An exposed β-strand poses an awkward chemical problem. Its backbone offers hydrogen bonds, but water already satisfies them, and charged side chains along it are costly to bury. A binder has to replace that water with something better. Here such a strand lies beside a helix in a PH domain-containing protein from Leptospira, and the sequence may represent just one domain of it.

Target: MLTSENVKTQIWTLTKSYSNVNIKLLYTYFPAFNHLHELLLENEVVKGNCFGNIEDPNQKFRNGKWLIECMNQRLLFLQKASLLFDLQHFDVKFKDLKSIETKVGWFFAEMNLQTISSIIRIFHIGKKDFKFFIIALNALISIL

Starting minibinder: HMKKEEEKTKTEFINGYRVVTTTDFVDGVEVLKITEIFRKDNKLIYESIKKDGKETTTQWEPFDLTQN

Modelled complex:
Amino acid sequence: MLTSENVKTQIWTLTKSYSNVNIKLLYTYFPAFNHLHELLLENEVVKGNCFGNIEDPNQKFRNGKWLIECMNQRLLFLQKASLLFDLQHFDVKFKDLKSIETKVGWFFAEMNLQTISSIIRIFHIGKKDFKFFIIALNALISIL
Amino acid sequence: HMKKEEEKTKTEFINGYRVVTTTDFVDGVEVLKITEIFRKDNKLIYESIKKDGKETTTQWEPFDLTQN
């Protein structure tokens, strides 16, 4: 059974080796984490975690940082800016991906996801988190 | 050996294959390009490495990216 504490333990395990921010502060700064356990399937495990902005010229996606969770068979995107904003979330299943393009520059990373019906560009991704996130993503898509 | 400033990676799923292209840049100039093709069972079947204007290609088995 997936509980809030089980998911918190998974996030802590993922982040403790490369982040100086303790798990309590992470949950305080990103309130969408408190909803993550509600969105996971019973057999899902968080394999990677990063943060980024979604490019949205049509104002379809909320501004600001999104949580991006690499799960067993999908990417899960979550955003909750404050107590005044509803949780916004969506997923991208690996089976629906046509291509993935990543760019790691001096300061930030970017990730472009192409599906049959859409292109999702994520930018201003922190490089430390992304390093581990992309290793997990690549491992999972290699066994599709 | 110069320190890379930017790395681009593109993964495409074409005709049941996974095609991965990695390109490294220094001062906006491509210094390394690797193209890899994997079967559905994740076996590497093609590799191309382009470095310093020279390209070395290895193909372990035939494939066709244009079918279907």

Every structure and outcome here reflects how a predictive model sees the interface, and none comes from an experiment.

The binder has 68 residues, so all higher numbers belong to the target. The site comprises the target's strand from K98 to V104, flanking loop residues including L97 and W106, and a helix bearing N138, I141 and S142. The binder's first strand pairs with the target strand through backbone hydrogen bonds from E7, T9, T11 and F13, while its R18 and N42 rest against target S142. Each round makes substitutions in the template, the best design so far.

Q: What does E6S, on the binder's first strand, do to the starting design?

A: The prediction is essentially unchanged, and the template stays. Binder E6 packs against target K103 and forms a salt bridge with it, whereas serine only grazes K103, V104 and G105. That ion pair seems dispensable, perhaps because water competes well for exposed charges.

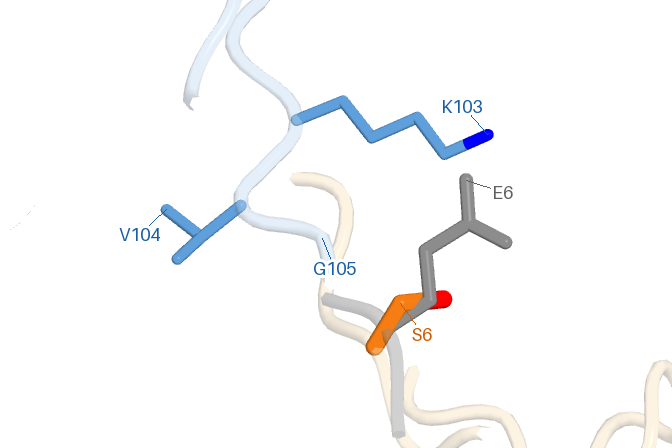
E6S near target K103, V104 and G105, with the old side chain gray, the new one orange and target residues blue. The close-ups each come from a single predicted structure, whose polar contacts are dashed; the discussion ignores those that don't recur across predictions.

Q: How does K10I, farther along that strand, fare?

A: Predicted affinity increases, and this becomes the template. Isoleucine lies against target E101 as lysine did. Binder K8 now reaches E101 too, while E6 loses its salt bridge and E12 leaves target S99. Isoleucine favors β-strands, so it may steady the pairing while covering the nonpolar stem of the glutamate.

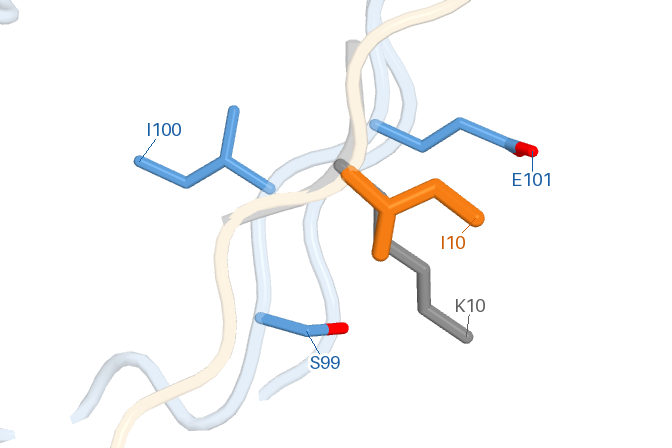
K10I with target S99, I100 and E101.

Q: What follows from T9Y, which puts an aromatic ring on the pairing strand?

A: The variant scores far below the template and is set aside. The backbone hydrogen bond to target T102 survives, and binder T11 and E12 even gain contacts with I141 and S99. These changes do not explain the drop, though the ring may be too bulky here.

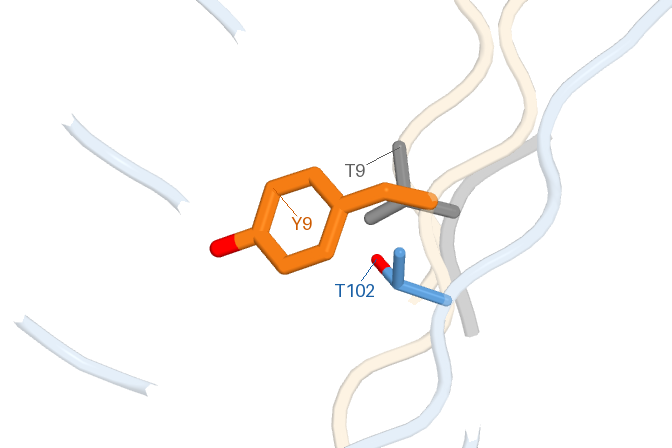
T9Y opposite target T102.

Q: What happens when two first-strand side chains shrink in E7A+F13L?

A: Predicted affinity decreases sharply, so neither is kept. Both positions retain their backbone bonds, to target V104 and K98, and binder M2 and E6 pick up contacts with W106 and G105. But F13 touches both target L97 and I141, while leucine reaches only L97. Losing that nonpolar bridge is a plausible cause, although E7A may contribute.

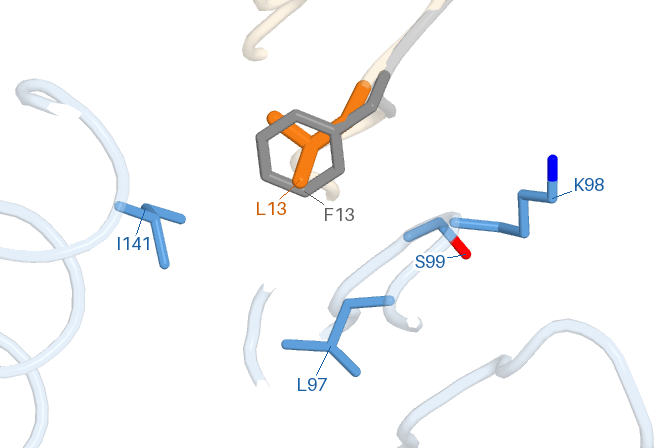
F13L among target L97, K98, S99 and I141.

Q: How does the larger hydrophobic side chain of I10W compare?

A: It is expected to hurt considerably, and isoleucine stays. Tryptophan spreads over target S99 as well as E101, but binder K8 loses E101 and sits near the like charge of K103. The ring may displace a useful neighbor, so covering more surface need not be a gain.

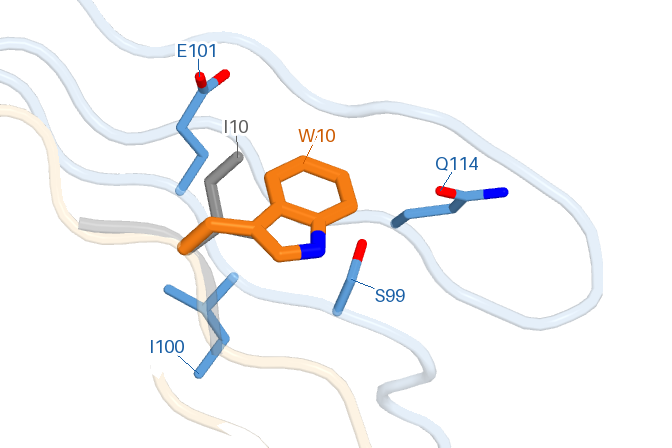
I10W beside target S99, I100, E101 and Q114.

Q: What about K3Y+F13L, which includes a substitution in the binder's N-terminal loop?

A: This pair scores below the template and is dropped. Binder K3 only brushes target W106, and tyrosine finds no lasting partner. L13 again keeps L97 and the backbone bond to K98 but misses I141. The recurring loss casts suspicion on F13L, without isolating it.

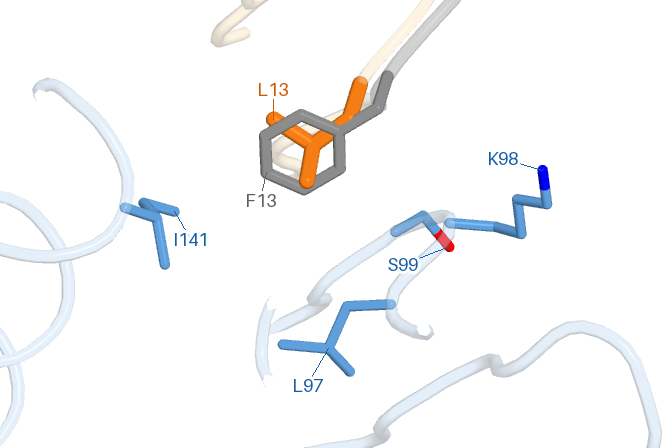
F13L with target L97, K98, S99 and I141.

Q: What comes of replacing two strand threonines through T9V+T11I?

A: The pair is expected to help, and both enter the template. The backbone bonds to target T102 and I100 persist. Binder I11 adds packing against I100 and I141, and R18 now touches I141 as well. Both replacements keep threonine's β-branching while shedding its hydroxyl, which should suit a nonpolar patch between strand and helix. The new contacts point toward I11, but the effects cannot be separated.

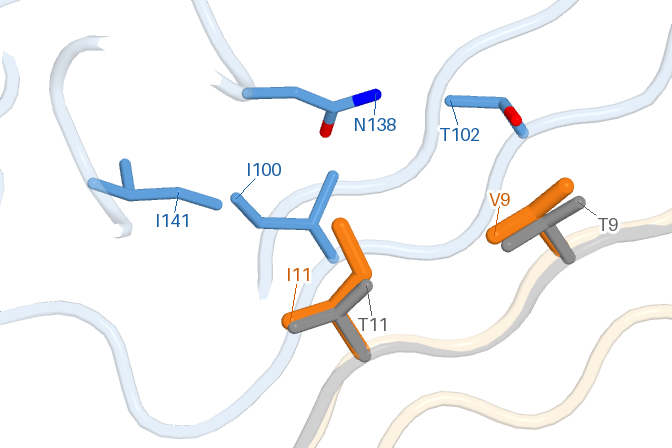
T9V+T11I facing target I100, T102, N138 and I141.

Q: How does R18I+N42D, in the binder's second strand and a loop, turn out?

A: Predicted affinity falls steeply, and the template stands. In the template, R18 lies against target I141 and S142, and N42 against S142. The variant cannot be placed reliably, so its contacts are unknown. Shortening the arginine or bringing a negative charge to the helix could each be responsible.

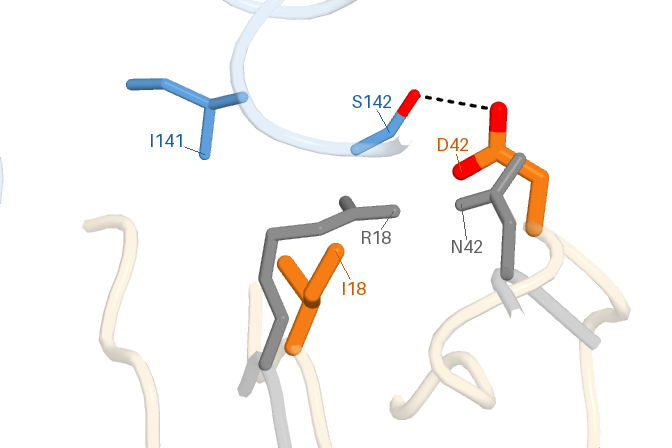
R18I+N42D near target I141 and S142.

Q: And R18Y+K40R, in the same region?

A: It scores far below the template and is discarded. Again no trustworthy binding arrangement emerges. Binder K40 makes only glancing contact with target S142 and L144, and arginine preserves its charge. Losing R18's long, flexible reach to the helix is thus the likelier cause, though unproven.

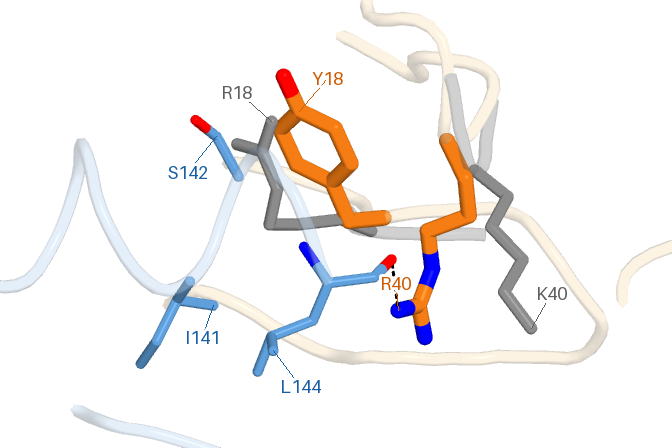
R18Y+K40R near target I141, S142 and L144.

Q: What is the effect of E5A+F13N, at opposite ends of the first strand?

A: A large decrease in predicted affinity rules the pair out. The template's E5 rests on target W106, and its F13 on L97, K98 and I141. The variant's position is too uncertain to interpret. A small polar amide seems a poor cover for leucine and isoleucine, but E5A also trims a contacting side chain.

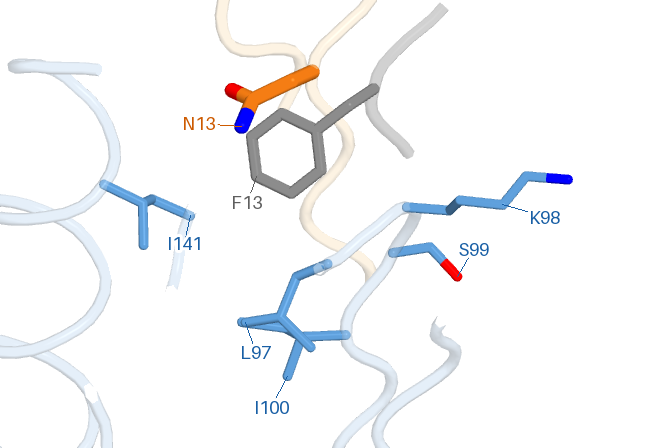
F13N with target L97, K98, S99, I100 and I141.

Q: How do three substitutions on one face of the strand, E6S+K8R+I10L, perform?

A: Together they score above the template, and all are carried forward. Binder R8 keeps lysine's packing on target E101 and K103 and adds a salt bridge to E101. L10 still lies against E101, and S6, like the glutamate before it, just skims V104 and G105. Arginine's broad guanidinium group pairs well with a carboxylate, making it an attractive explanation, although this round does not isolate it.

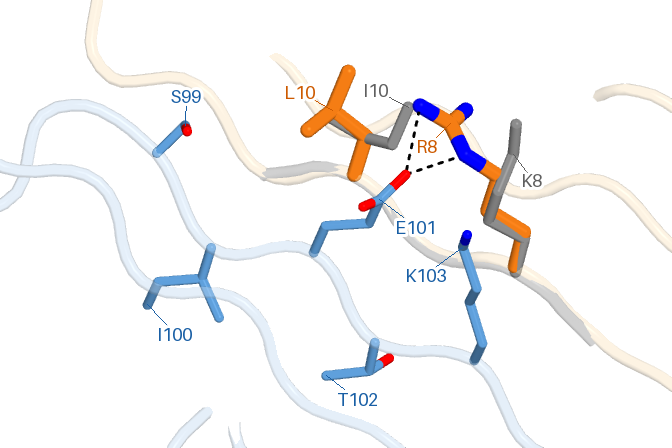
K8R+I10L across from target residues S99 to K103.

Q: What does F13H, an exchange of one ring for another, bring?

A: It is expected to hurt badly, and phenylalanine stays. The binder settles in a different pose, where histidine has no stable target contact. The packing on L97, K98 and I141 and the backbone bond to K98 are gone. This single substitution suggests that a smaller, polar ring cannot anchor this end of the strand.

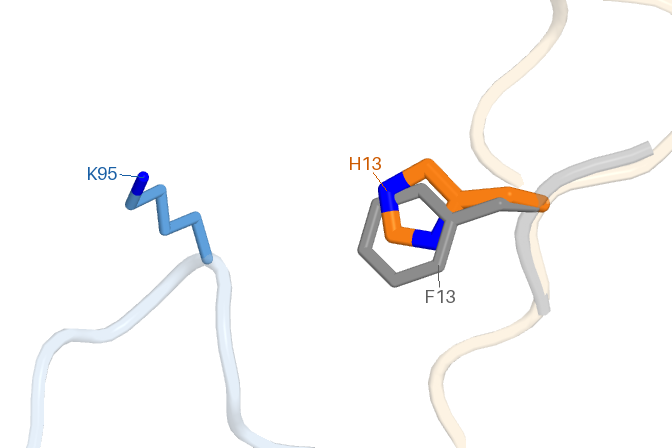
F13H in superimposed binders, with target K95 drawn.

Q: Where does E12K+F13N+R18K leave the design?

A: It lands far below the template, and none of the three is kept. Binder K18 retains packing on target I141 and S142 and hydrogen-bonds to N138 and S142. N42 also bonds to S142, I11 reaches N138, and K12 packs on S99. N13, however, barely meets K98, having lost the backbone bond and the nonpolar packing. The added polar contacts apparently cannot compensate.

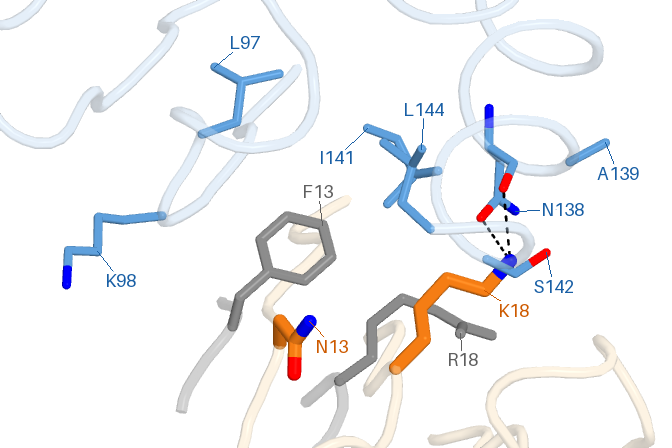
F13N+R18K with target L97, K98, N138, I141 and S142.

Q: What does E5P do at the start of the first strand?

A: Predicted affinity increases, and proline joins the template. It packs against target W106 as glutamate did, and binder K4 now does so too. Proline rings often stack well on tryptophan. Position 5 also lies just outside the paired stretch, where proline may stiffen the chain without removing a needed backbone NH.

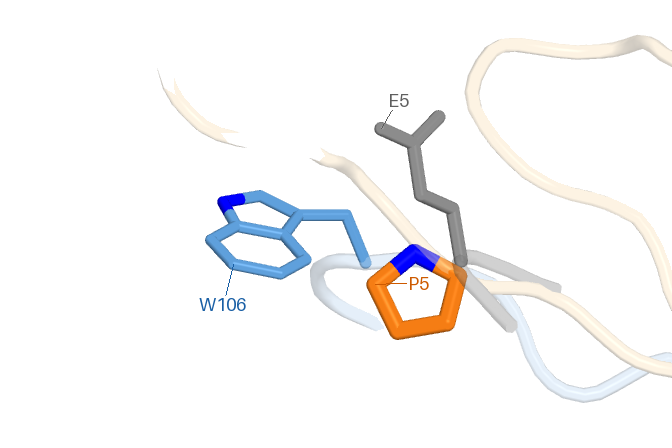
E5P next to target W106.

Q: How does R8K+F13R, with two basic replacements, compare?

A: Predicted affinity drops markedly, so the template is retained. Binder K8 keeps target K103 but loses E101 and the salt bridge. R13 holds the backbone bond to K98 and adds a hydrogen bond to the backbone of F94, yet gives up phenylalanine's packing. Binder R18 also leaves I141, while E12 gains S99. Either substitution could account for the decline.

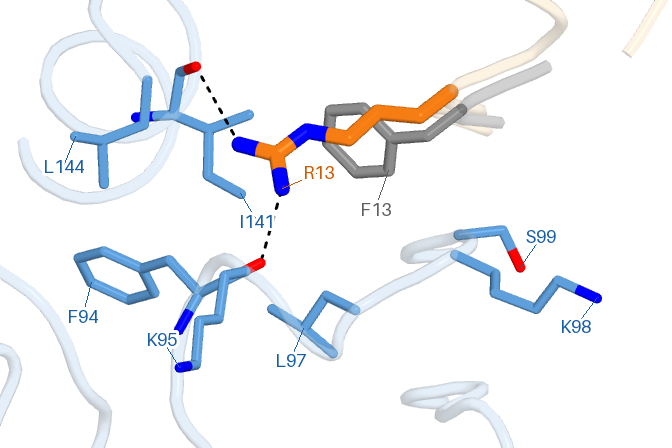
F13R with target F94, L97, K98 and I141.

Q: What about F13Q by itself?

A: It scores far below the template and is not adopted. Glutamine preserves the backbone bond to target K98 but none of the packing on L97, K98 and I141. With nothing else substituted, this is good evidence that the model depends on the side chain here as well as on strand pairing.

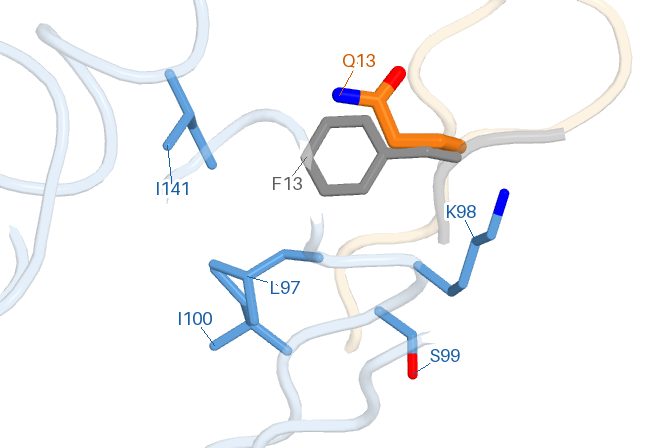
F13Q among target L97, K98, S99, I100 and I141.

Q: What results from E7D+L10K+F13Y, all on the first strand?

A: The combination is expected to hurt greatly and is left behind. With no dependable placement, the fate of the contacts with target V104, E101 and the L97 patch is unknown. Aspartate is a poor strand former, lysine returns to a position where isoleucine did better, and tyrosine brings a hydroxyl to a nonpolar spot. Any of these could matter.

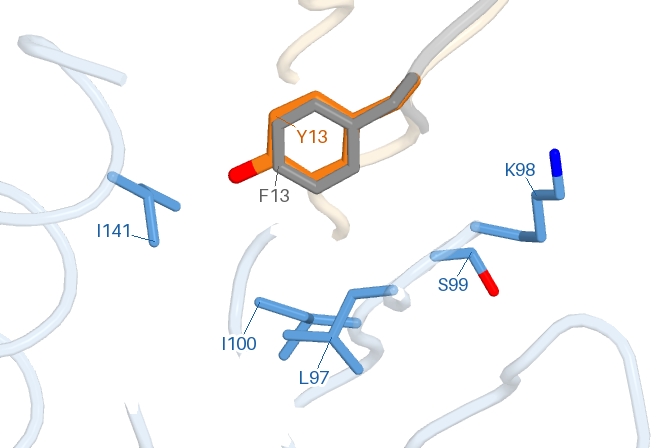
F13Y with the variant overlaid on the template, beside target L97, K98 and I141.

Q: What does removing a loop charge with K40Q do?

A: The variant scores level with the template, which keeps its lysine. Both side chains make only marginal contact with target S142 and L144, so this charge appears to matter little.

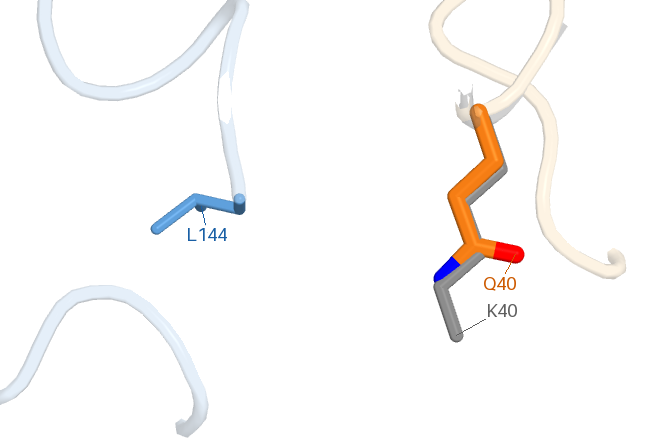
K40Q near target L144.

Q: How does E7Q+R8L+V9I, at consecutive strand positions, fare?

A: Predicted affinity decreases substantially, and the template is unchanged. The backbone bonds to target V104 and T102 remain. Binder L8 still packs on E101 and K103 but cannot form the salt bridge. That is the visible loss, although the larger side chain at position 9 or the missing charge at 7 may share the blame.

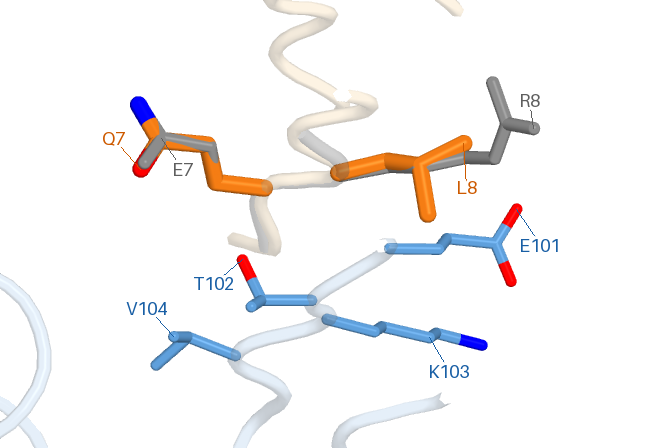
E7Q+R8L opposite target E101, T102, K103 and V104.

The best design overall is the template established by E5P, which differs from the start by E5P+E6S+K8R+T9V+K10L+T11I. It scores far above the starting design, and its interface is predicted with confidence.

Final design: HMKKPSERVLIEFINGYRVVTTTDFVDGVEVLKITEIFRKDNKLIYESIKKDGKETTTQWEPFDLTQN

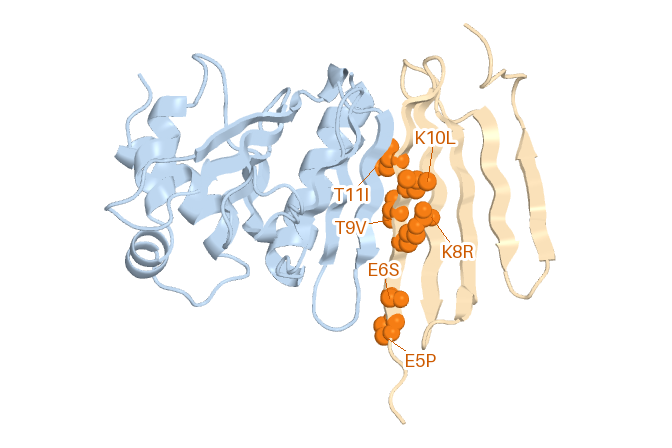
The final complex, with the target pale blue, the binder pale orange and side chains that differ from the start as orange spheres.

For this target, the predictions favor a binder strand whose positions 7, 9, 11 and 13 pair with the backbones of target V104, T102, I100 and K98. Phenylalanine at 13 is the clearest requirement, spanning L97 and I141, and every variant that replaces it scores lower. Isoleucine at 11 extends the nonpolar cover over I100 and I141, accompanied by a compact valine at 9.

On the strand's other face, the favored arrangement is arginine at 8, pairing with target E101, beside a medium-sized aliphatic residue at 10. Proline at 5 suits W106. Binder R18 and N42 are worth keeping against the helix, though they are only ever replaced in combinations, while positions 6 and 40 tolerate the neutral replacements tried. The predictions argue against tyrosine at 9, tryptophan at 10, and trading the nonpolar packing at 13 for extra hydrogen bonds.